# Shaping a minibinder for a C-type cytochrome

Our target is a C-type cytochrome from a Bacteroidota bacterium.

Target sequence: MQKKIKRSFALLTLSITPLLLGKVFTQQPDKVIPDKYTNLKNPLSTDAKNLAAGAKIYKKVCWTCHGDNGKGNGPGAREIKTPVADFNNPVVAGRTDGALFWWISYGGNDMQPYKDVLSKDEIWQIIIYIRKIQNK

Starting binder: LDFLERLGEGMPPRYQKPWRAFVRQLRIIYRAAEESAAGDPNATFSDEELADSLEEADRLFRAQLKKAQ

A model of the two together, with the target as the first chain:
């Protein structure tokens, strides 16, 4: 019993270390965003119409990866090599509306860009819904 | 979807990246549909929502092809 526990502990530490390092290396929240986008404000009011439109678009294009609660645990997230962003992560939650607009518009390695498929208003409506998920 | 992924290997190089992105989007959507069918309460995905997601994936793919031409 005692010898088996010692071996299992050693194997466990080896397995955990590479996994933790891989997770840190695959998360890329620090994409350089042009200053004009960082300072851009959402031109749409937070009203029921824009919120409902944002919710519908979110279910169509974001939910499969980000989930109902925005934690990045959507049912399709397992198909993504890099960790799916958690909207309540302080780095993500601290981004301006303009920074989120840029990120959705131009995408990342594993998130497709939406500027050619969604209108600007639709992207802003998604952001309104994301802020609701964040309780903002 | 492995079969579809392998079809991309025979495409002209300029289309291979858009194709791989499209196949990955399909895997994401069908994974979500599988989890919904398994009764996961956090993965509800109606037939209409599935159809909307597939239509959007097609629109994304066509936009990417236009840019690759």
């Amino acid at each position: 019993m005692q010898k088996k526990i010692k071996r299992s502990f050693a194997l466990l530490t080896l397995s955990i270390t590479p996994l933790l390092l891989g997770k840190v290396f695959t998360q890329q929240p620090d994409k350089v965003i042009p200053d004009k986008y960082t300072n851009l404000k959402n031109p749409l009011s937070t009203d029921a119409k824009n919120l409902a439109a944002g919710a519908k678009i979110y279910k169509k294009v974001c939910w499969t990866c980000h989930g109902d609660n925005g934690k990045g645990n959507g049912p399709g997230a397992r198909e993504i090599k890099t960790p799916v962003a958690d909207f309540n992560n302080p780095v993500v939650a601290g981004r301006t509306d303009g920074a989120l607009f840029w990120w959705i518009s131009y995408g990342g390695n594993d998130m497709q860009p939406y500027k050619d498929v969604l209108s600007k208003d639709e992207i802003w409506q998604i952001i309104i819904y994301i802020r609701k998920i964040q309780n903002k | 979807l492995d079969f579809l992924e392998r079809l991309g290997e025979g495409m002209p190089p300029r289309y291979q990246k858009p194709w791989r992105a499209f196949v990955r989007q399909l895997r994401i959507i069908y994974r979500a549909a599988e989890e919904s069918a398994a009764g996961d309460p956090n993965a509800t995905f109606s037939d209409e929502e599935l159809a909307d997601s597939l239509e959007e994936a097609d629109r994304l793919f066509r936009a990417q092809l236009k840019k690759a031409q």

The structures here are computed rather than measured, so take every effect on binding as a prediction.

## 1. Gln64Ile

The predicted consequence of Gln64Ile is weakened binding relative to the starting design, which is our reference. In helix 3 of the binder, Gln64 only grazes the target's Pro113. With isoleucine there, the binder can no longer be placed with confidence. So faint a contact doesn't explain the loss, and we keep glutamine.

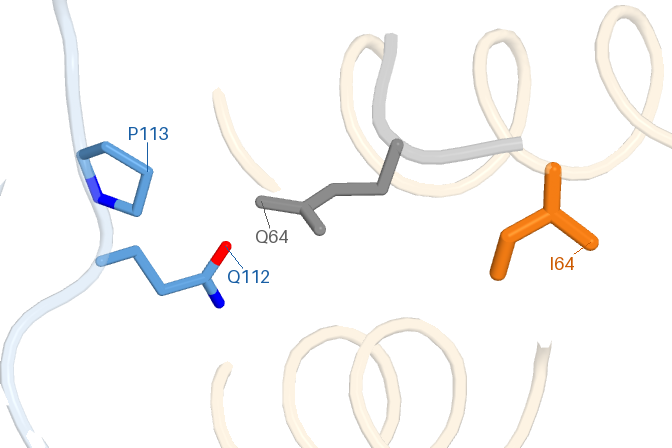
Gln64Ile laid onto the reference pose, with the old side chain gray, the new one orange, and target residues Gln112 and Pro113 blue. Throughout, dashed lines are the polar contacts of just the one model drawn; some don't hold up in repeat predictions, and the text doesn't count them.

## 2. Ala32Arg

The Ala32Arg candidate is predicted to engage the target less strongly than the reference does. Ala32, in binder helix 2, rests against the target's Thr64 and Pro75, and the arginine version finds no reliable docking position. A spot that suits a methyl group probably has little room for a long, charged chain.

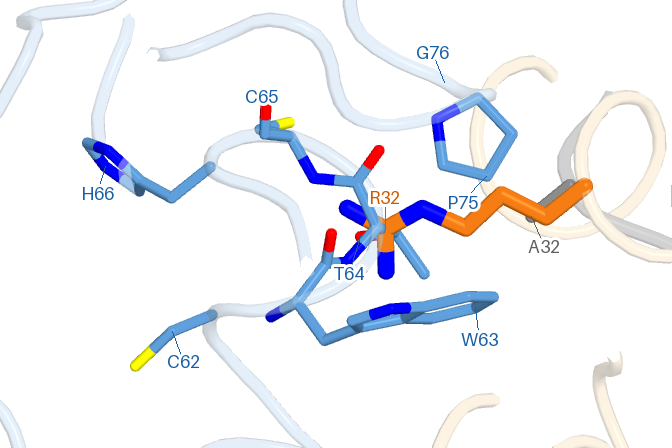
Ala32Arg on the reference pose, near target residues including Thr64, Cys65 and Pro75.

## 3. Asp52Tyr/Leu60Met

Now the change is Asp52Tyr/Leu60Met, and the modelled hold on the target is looser. Both positions lie in binder helix 3, where Asp52 meets the target's Lys60 and Leu60 sits against its Gln112, Tyr114 and Val117. The candidate's placement is uncertain. Removing an acid beside a lysine could hurt, as could reshaping a hydrophobic contact, but we can't separate the two.

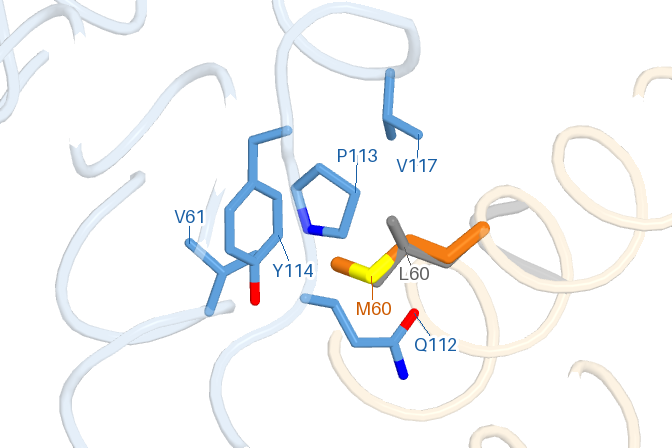
Leu60Met on the reference pose, among target Val61, Gln112, Pro113, Tyr114 and Val117.

## 4. Glu49Ile/Ala63Gly

For Glu49Ile/Ala63Gly, the computed consequence is weakened binding. In helix 3, the binder's Glu49 lies against target Lys59, while its Ala63 brushes target Asp116 and Val117. No dependable complex emerges after the substitutions. Isoleucine gives up a negative charge near the lysine, and glycine tends to destabilize helices, so either may contribute.

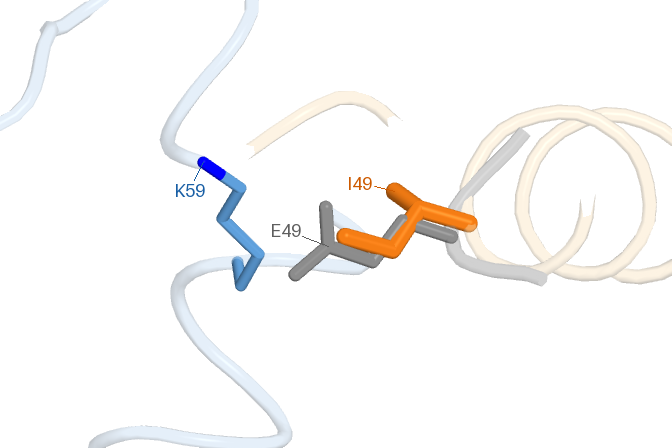
Glu49Ile on the reference pose, beside target Lys59.

## 5. Glu49Trp

With Glu49Trp, we expect the binder to engage less strongly than the reference. The glutamate's contact with target Lys59 gives way to a model too uncertain to read. This time position 49 changes alone, which suggests that a flexible acid suits that lysine better than a bulky aromatic ring.

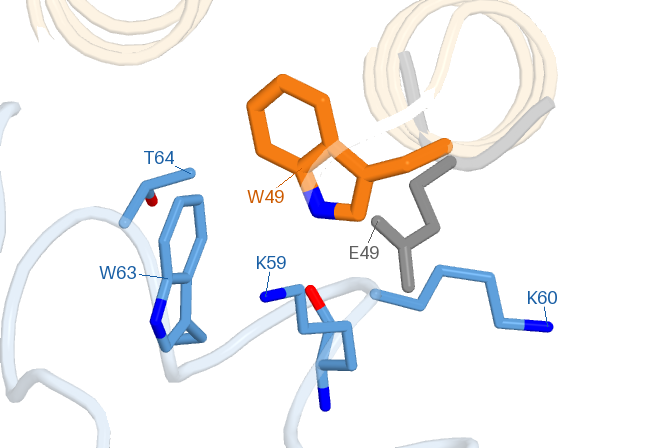
Glu49Trp on the reference pose, with target Lys59, Lys60, Trp63 and Thr64.

## 6. Ile28Phe

Take Ile28Phe: the predicted hold is looser. Ile28 projects from binder helix 2 and nestles among the target's Cys65, Gly76, Glu79 and Ile80. Phenylalanine is also hydrophobic, yet it yields no convincing arrangement. My reading is that its rigid ring is too large for this space.

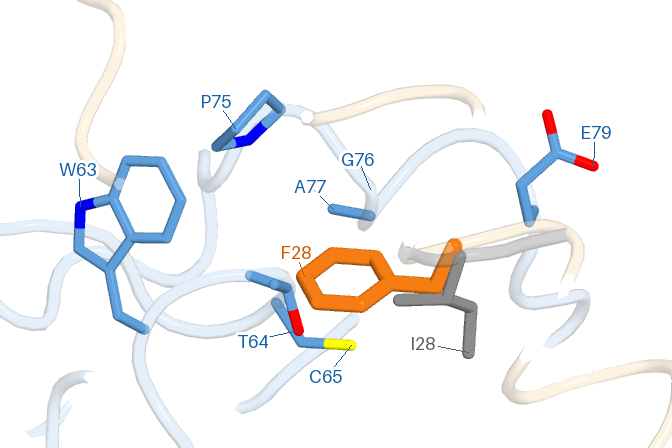
Ile28Phe on the reference pose, near target residues including Cys65, Gly76 and Glu79.

## 7. Ala43Ser/Leu60Ile

The modelled consequence of Ala43Ser/Leu60Ile is weakened binding. Ala43, in the binder's loop, touches target Pro75, and the binder's Leu60 covers target Gln112, Tyr114 and Val117. We get no trustworthy view of the new contacts. Serine brings a hydroxyl to a nonpolar ring, while isoleucine moves a branch closer to the backbone, and either could be responsible.

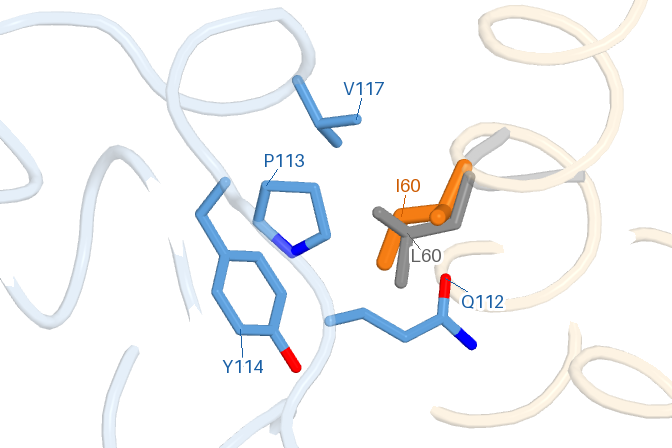
Leu60Ile on the reference pose, facing target Gln112, Pro113, Tyr114 and Val117.

## 8. Glu35Arg

The Glu35Arg candidate is computed to engage less strongly than the reference. Glu35, in binder helix 2, leans on the target's Pro75 and forms a salt bridge with its Arg78. Reverse the charge, and the binder has no well-defined position. Repulsion between the two arginines is a plausible cause.

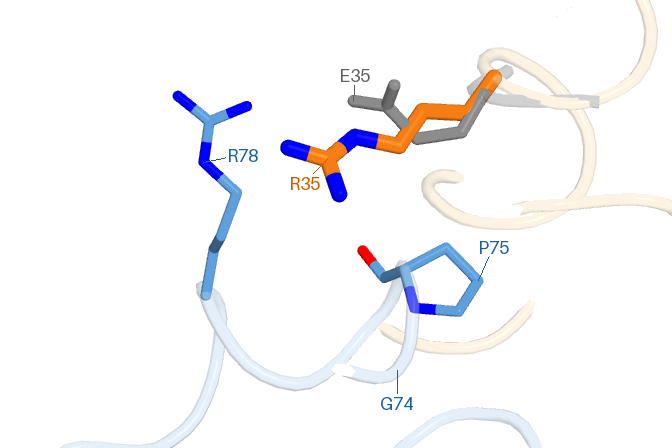
Glu35Arg on the reference pose, with target Gly74, Pro75 and Arg78.

## 9. Phe45Met

We move to Phe45Met, where the expected hold is looser. From the binder's loop, Phe45 lies against the target's Trp63, one aromatic side chain on another. Methionine leaves the docking unresolved, perhaps because a flexible chain cannot replace the ring's broad, flat surface.

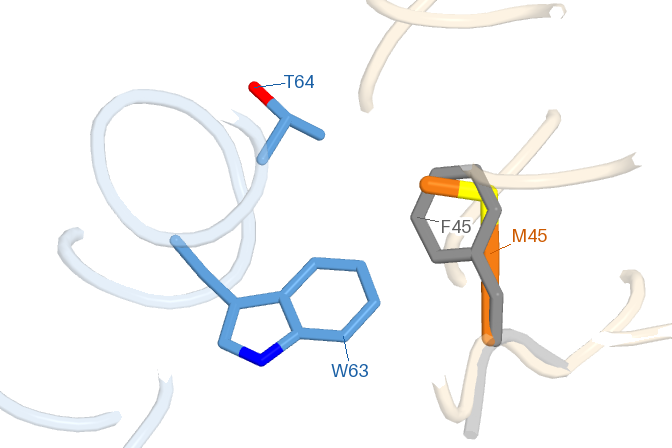
Phe45Met on the reference pose, next to target Trp63 and Thr64.

## 10. Ala43Leu

Ala43Leu has the predicted consequence of weakening binding. The binder's loop alanine sits against target Pro75, whereas the leucine version cannot be positioned reliably. Leucine keeps the site nonpolar, so size is the likelier problem: the loop may need to approach the proline closely.

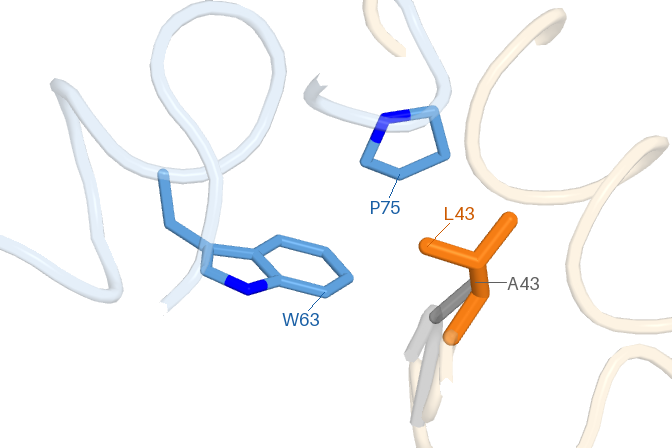
Ala43Leu with target Trp63 and Pro75.

## 11. Glu56Asp/Lys67Ile

Carrying Glu56Asp/Lys67Ile, the binder is modelled as engaging less strongly than the reference. Along binder helix 3, Glu56 contacts target Lys60 and Val61. The binder's Lys67 makes a salt bridge with target Asp116, although it also lies near the like charge of target Lys115. The new geometry is uncertain. Shorter reach at 56, the loss of the bridging charge at 67, or both could account for the result.

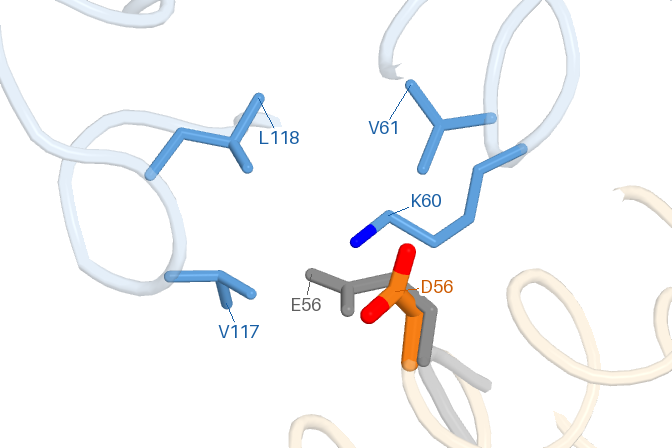
Glu56Asp on the reference pose, with target Lys60, Val61, Val117 and Leu118.

## 12. Ala21Arg

Here the change is Ala21Arg, and the predicted hold is neither appreciably tighter nor looser. Ala21, in binder helix 2, just reaches the target's Gln112. Arginine skims both that residue and target Pro113, and the binder shifts its position. This site seems peripheral enough to accept a long side chain without profiting from it, so the reference stays unchanged.

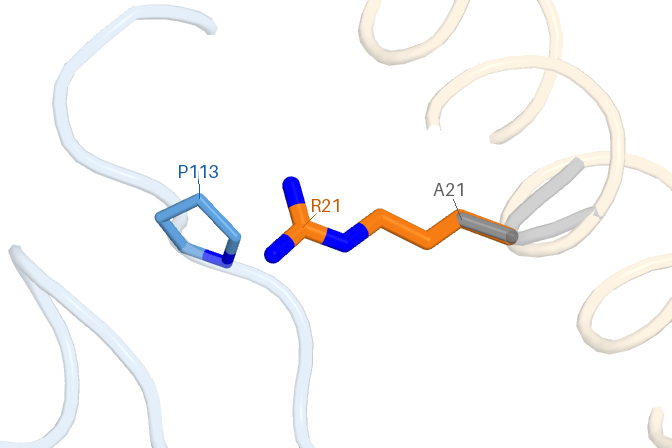
Ala21Arg near target Pro113, with the old binder laid onto the new pose.

## 13. Ile28Gly

The expected consequence of Ile28Gly is weakened binding. Glycine removes the side chain that fills the space between target Cys65, Gly76, Glu79 and Ile80, and no credible binding mode remains. It probably leaves a cavity, and it may also make binder helix 2 less stable.

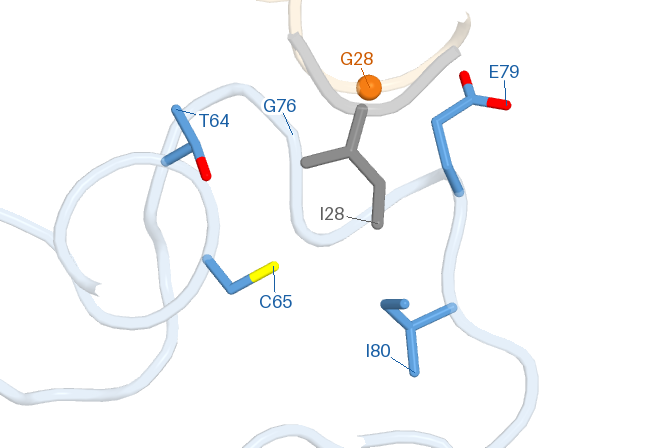
Ile28Gly on the reference pose, with target Thr64, Cys65, Gly76, Glu79 and Ile80.

## 14. Ile28Met

The Ile28Met candidate engages less strongly than the reference in the prediction. Where isoleucine tucks in by the target's Cys65 and Ile80, methionine gives no settled placement. It is similar in volume but longer and unbranched, which suggests that shape matters here as well as hydrophobicity.

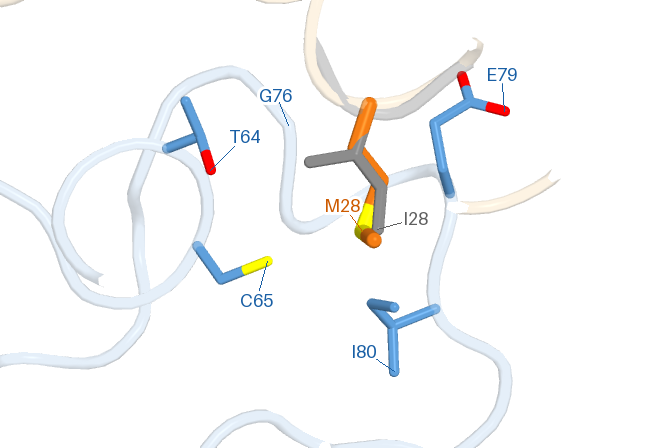
Ile28Met on the reference pose, amid target Thr64, Cys65, Gly76, Glu79 and Ile80.

## 15. Ile28Leu/Lys67Leu

Consider Ile28Leu/Lys67Leu: the computed hold is looser. At binder position 28, leucine relocates the branch facing target Cys65 and Ile80. At 67, it removes the charge that pairs with target Asp116. The resulting complex is too doubtful to inspect, and with neither substitution tested alone, we can't assign the loss.

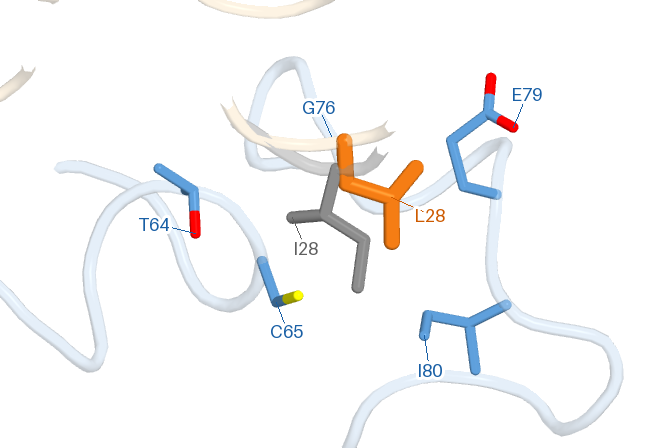
Ile28Leu on the reference pose, beside target Thr64, Cys65, Gly76, Glu79 and Ile80.

## 16. Ile28Val

The predicted consequence of Ile28Val is strengthened binding. Valine keeps isoleucine's contacts with target Cys65, Gly76 and Ile80, lets go of Glu79 and picks up Thr64. The binder shifts, and its Ala21 now rests against target Gln112.

Why might this help? Valine branches right next to the backbone, as isoleucine does, but is a carbon smaller, which may let helix 2 seat more snugly. Phenylalanine, methionine and leucine lack that early branch, and glycine has nothing to pack. This candidate becomes the reference.

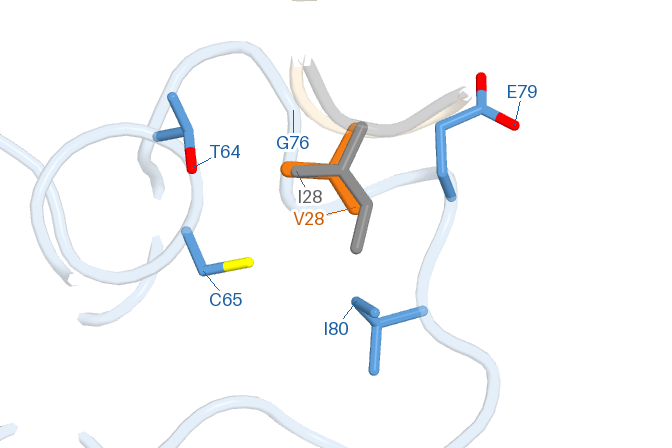
Ile28Val among target Thr64, Cys65, Gly76, Glu79 and Ile80.

## 17. Glu56Met

The Glu56Met candidate is predicted to engage more strongly than the Val28 reference. In binder helix 3, methionine retains glutamate's contacts with target Lys60 and Val61 and also reaches Val117. A long, nonpolar chain probably suits those valines better than an acid does, a reading compatible with the earlier aspartate candidate.

The gain comes even though the binder's Ala21 loses its packing against target Gln112, and its Arg59 comes close to the like charge of target Lys60. We carry Met56 forward with Val28.

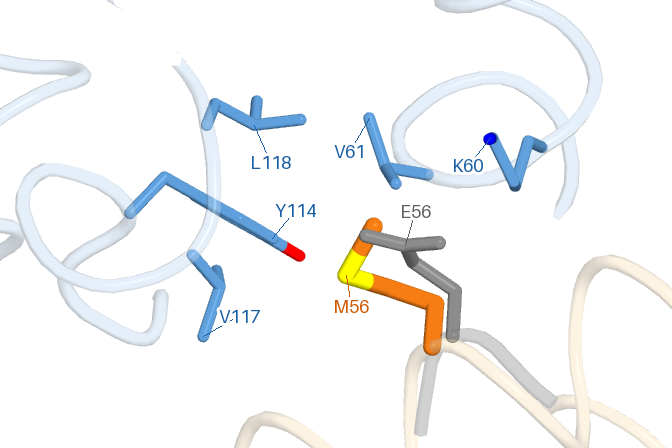
Glu56Met with target Lys60, Val61, Tyr114, Val117 and Leu118.

## 18. Arg24Met/Leu60Val

The change is Arg24Met/Leu60Val, and the modelled hold is tighter than the reference's. In binder helix 2, Arg24 starts out in a salt bridge with target Asp110, but in the current reference it lies against target Ile80. Methionine keeps that nonpolar contact without the charge. In helix 3, Val60 meets the same target residues as leucine: Gln112, Tyr114 and Val117.

The close approach between binder Arg59 and target Lys60 also disappears. Less repulsion and better-matched packing may both help, but we can't credit either substitution alone. Both are kept.

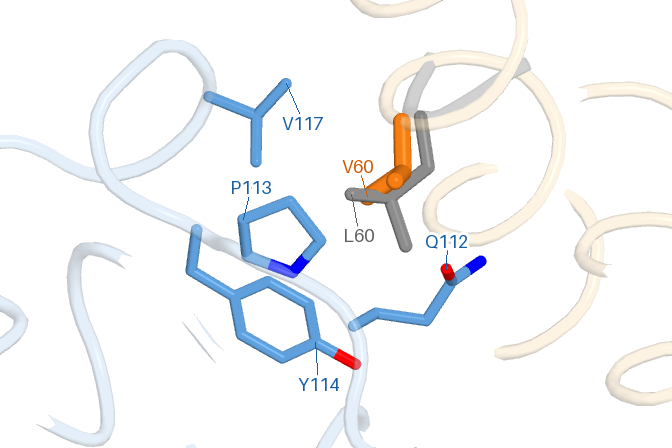
Leu60Val facing target Gln112, Pro113, Tyr114 and Val117.

## What the predictions favor

Our best design carries Arg24Met/Ile28Val/Glu56Met/Leu60Val. It is predicted to bind far better than the start, and its interface is modelled with confidence.

Final binder: LDFLERLGEGMPPRYQKPWRAFVMQLRVIYRAAEESAAGDPNATFSDEELADSLEMADRVFRAQLKKAQ

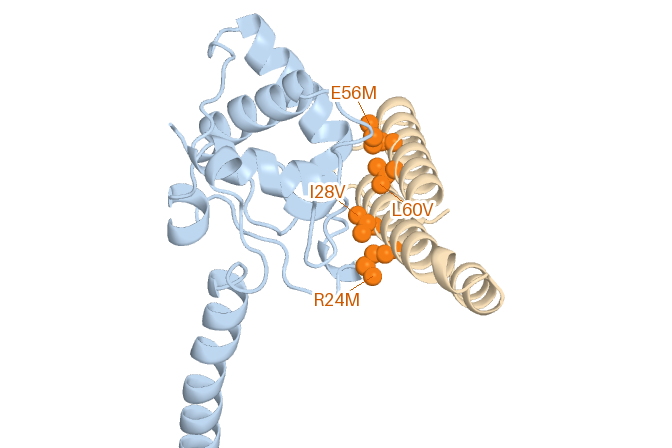
The final complex, with the target pale blue, the binder pale orange, and the side chains from Arg24Met/Ile28Val/Glu56Met/Leu60Val as orange spheres.

So what does this target want? On binder helix 2, the predictions favor compact, nonpolar side chains at the center: Val28 against target Thr64, Cys65, Gly76 and Ile80, and Ala32 against target Thr64 and Pro75. Nearby, the binder's Arg31 forms a salt bridge with target Glu79. Glutamate is preferred to arginine at 35, although in the final model it touches target Pro75 without the original salt bridge. In the binder's loop, keep a small Ala43 for target Pro75 and an aromatic Phe45 for target Trp63.

On helix 3, the models favor a long, nonpolar Met56, which in the final design spans target Lys60, Val61, Tyr114 and Val117. The binder's Val60 is supported as a pair with its Met24. Polar residues surround this packing: binder Glu49 lies by target Lys59, and binder Lys67 pairs with target Asp116. Hydrogen bonds link the binder's Thr44, Ser53 and Arg59 to the target's Lys59, Lys60 and Val117, respectively, though no candidate tests them.

The predictions argue against bulk at binder positions 32 and 43, glycine or longer side chains at 28, charge reversal at 35, methionine at 45, tryptophan at 49 and isoleucine at 64. They favor hydrophobic side chains where size and branching match the local surface, and at position 28 a single carbon makes a difference.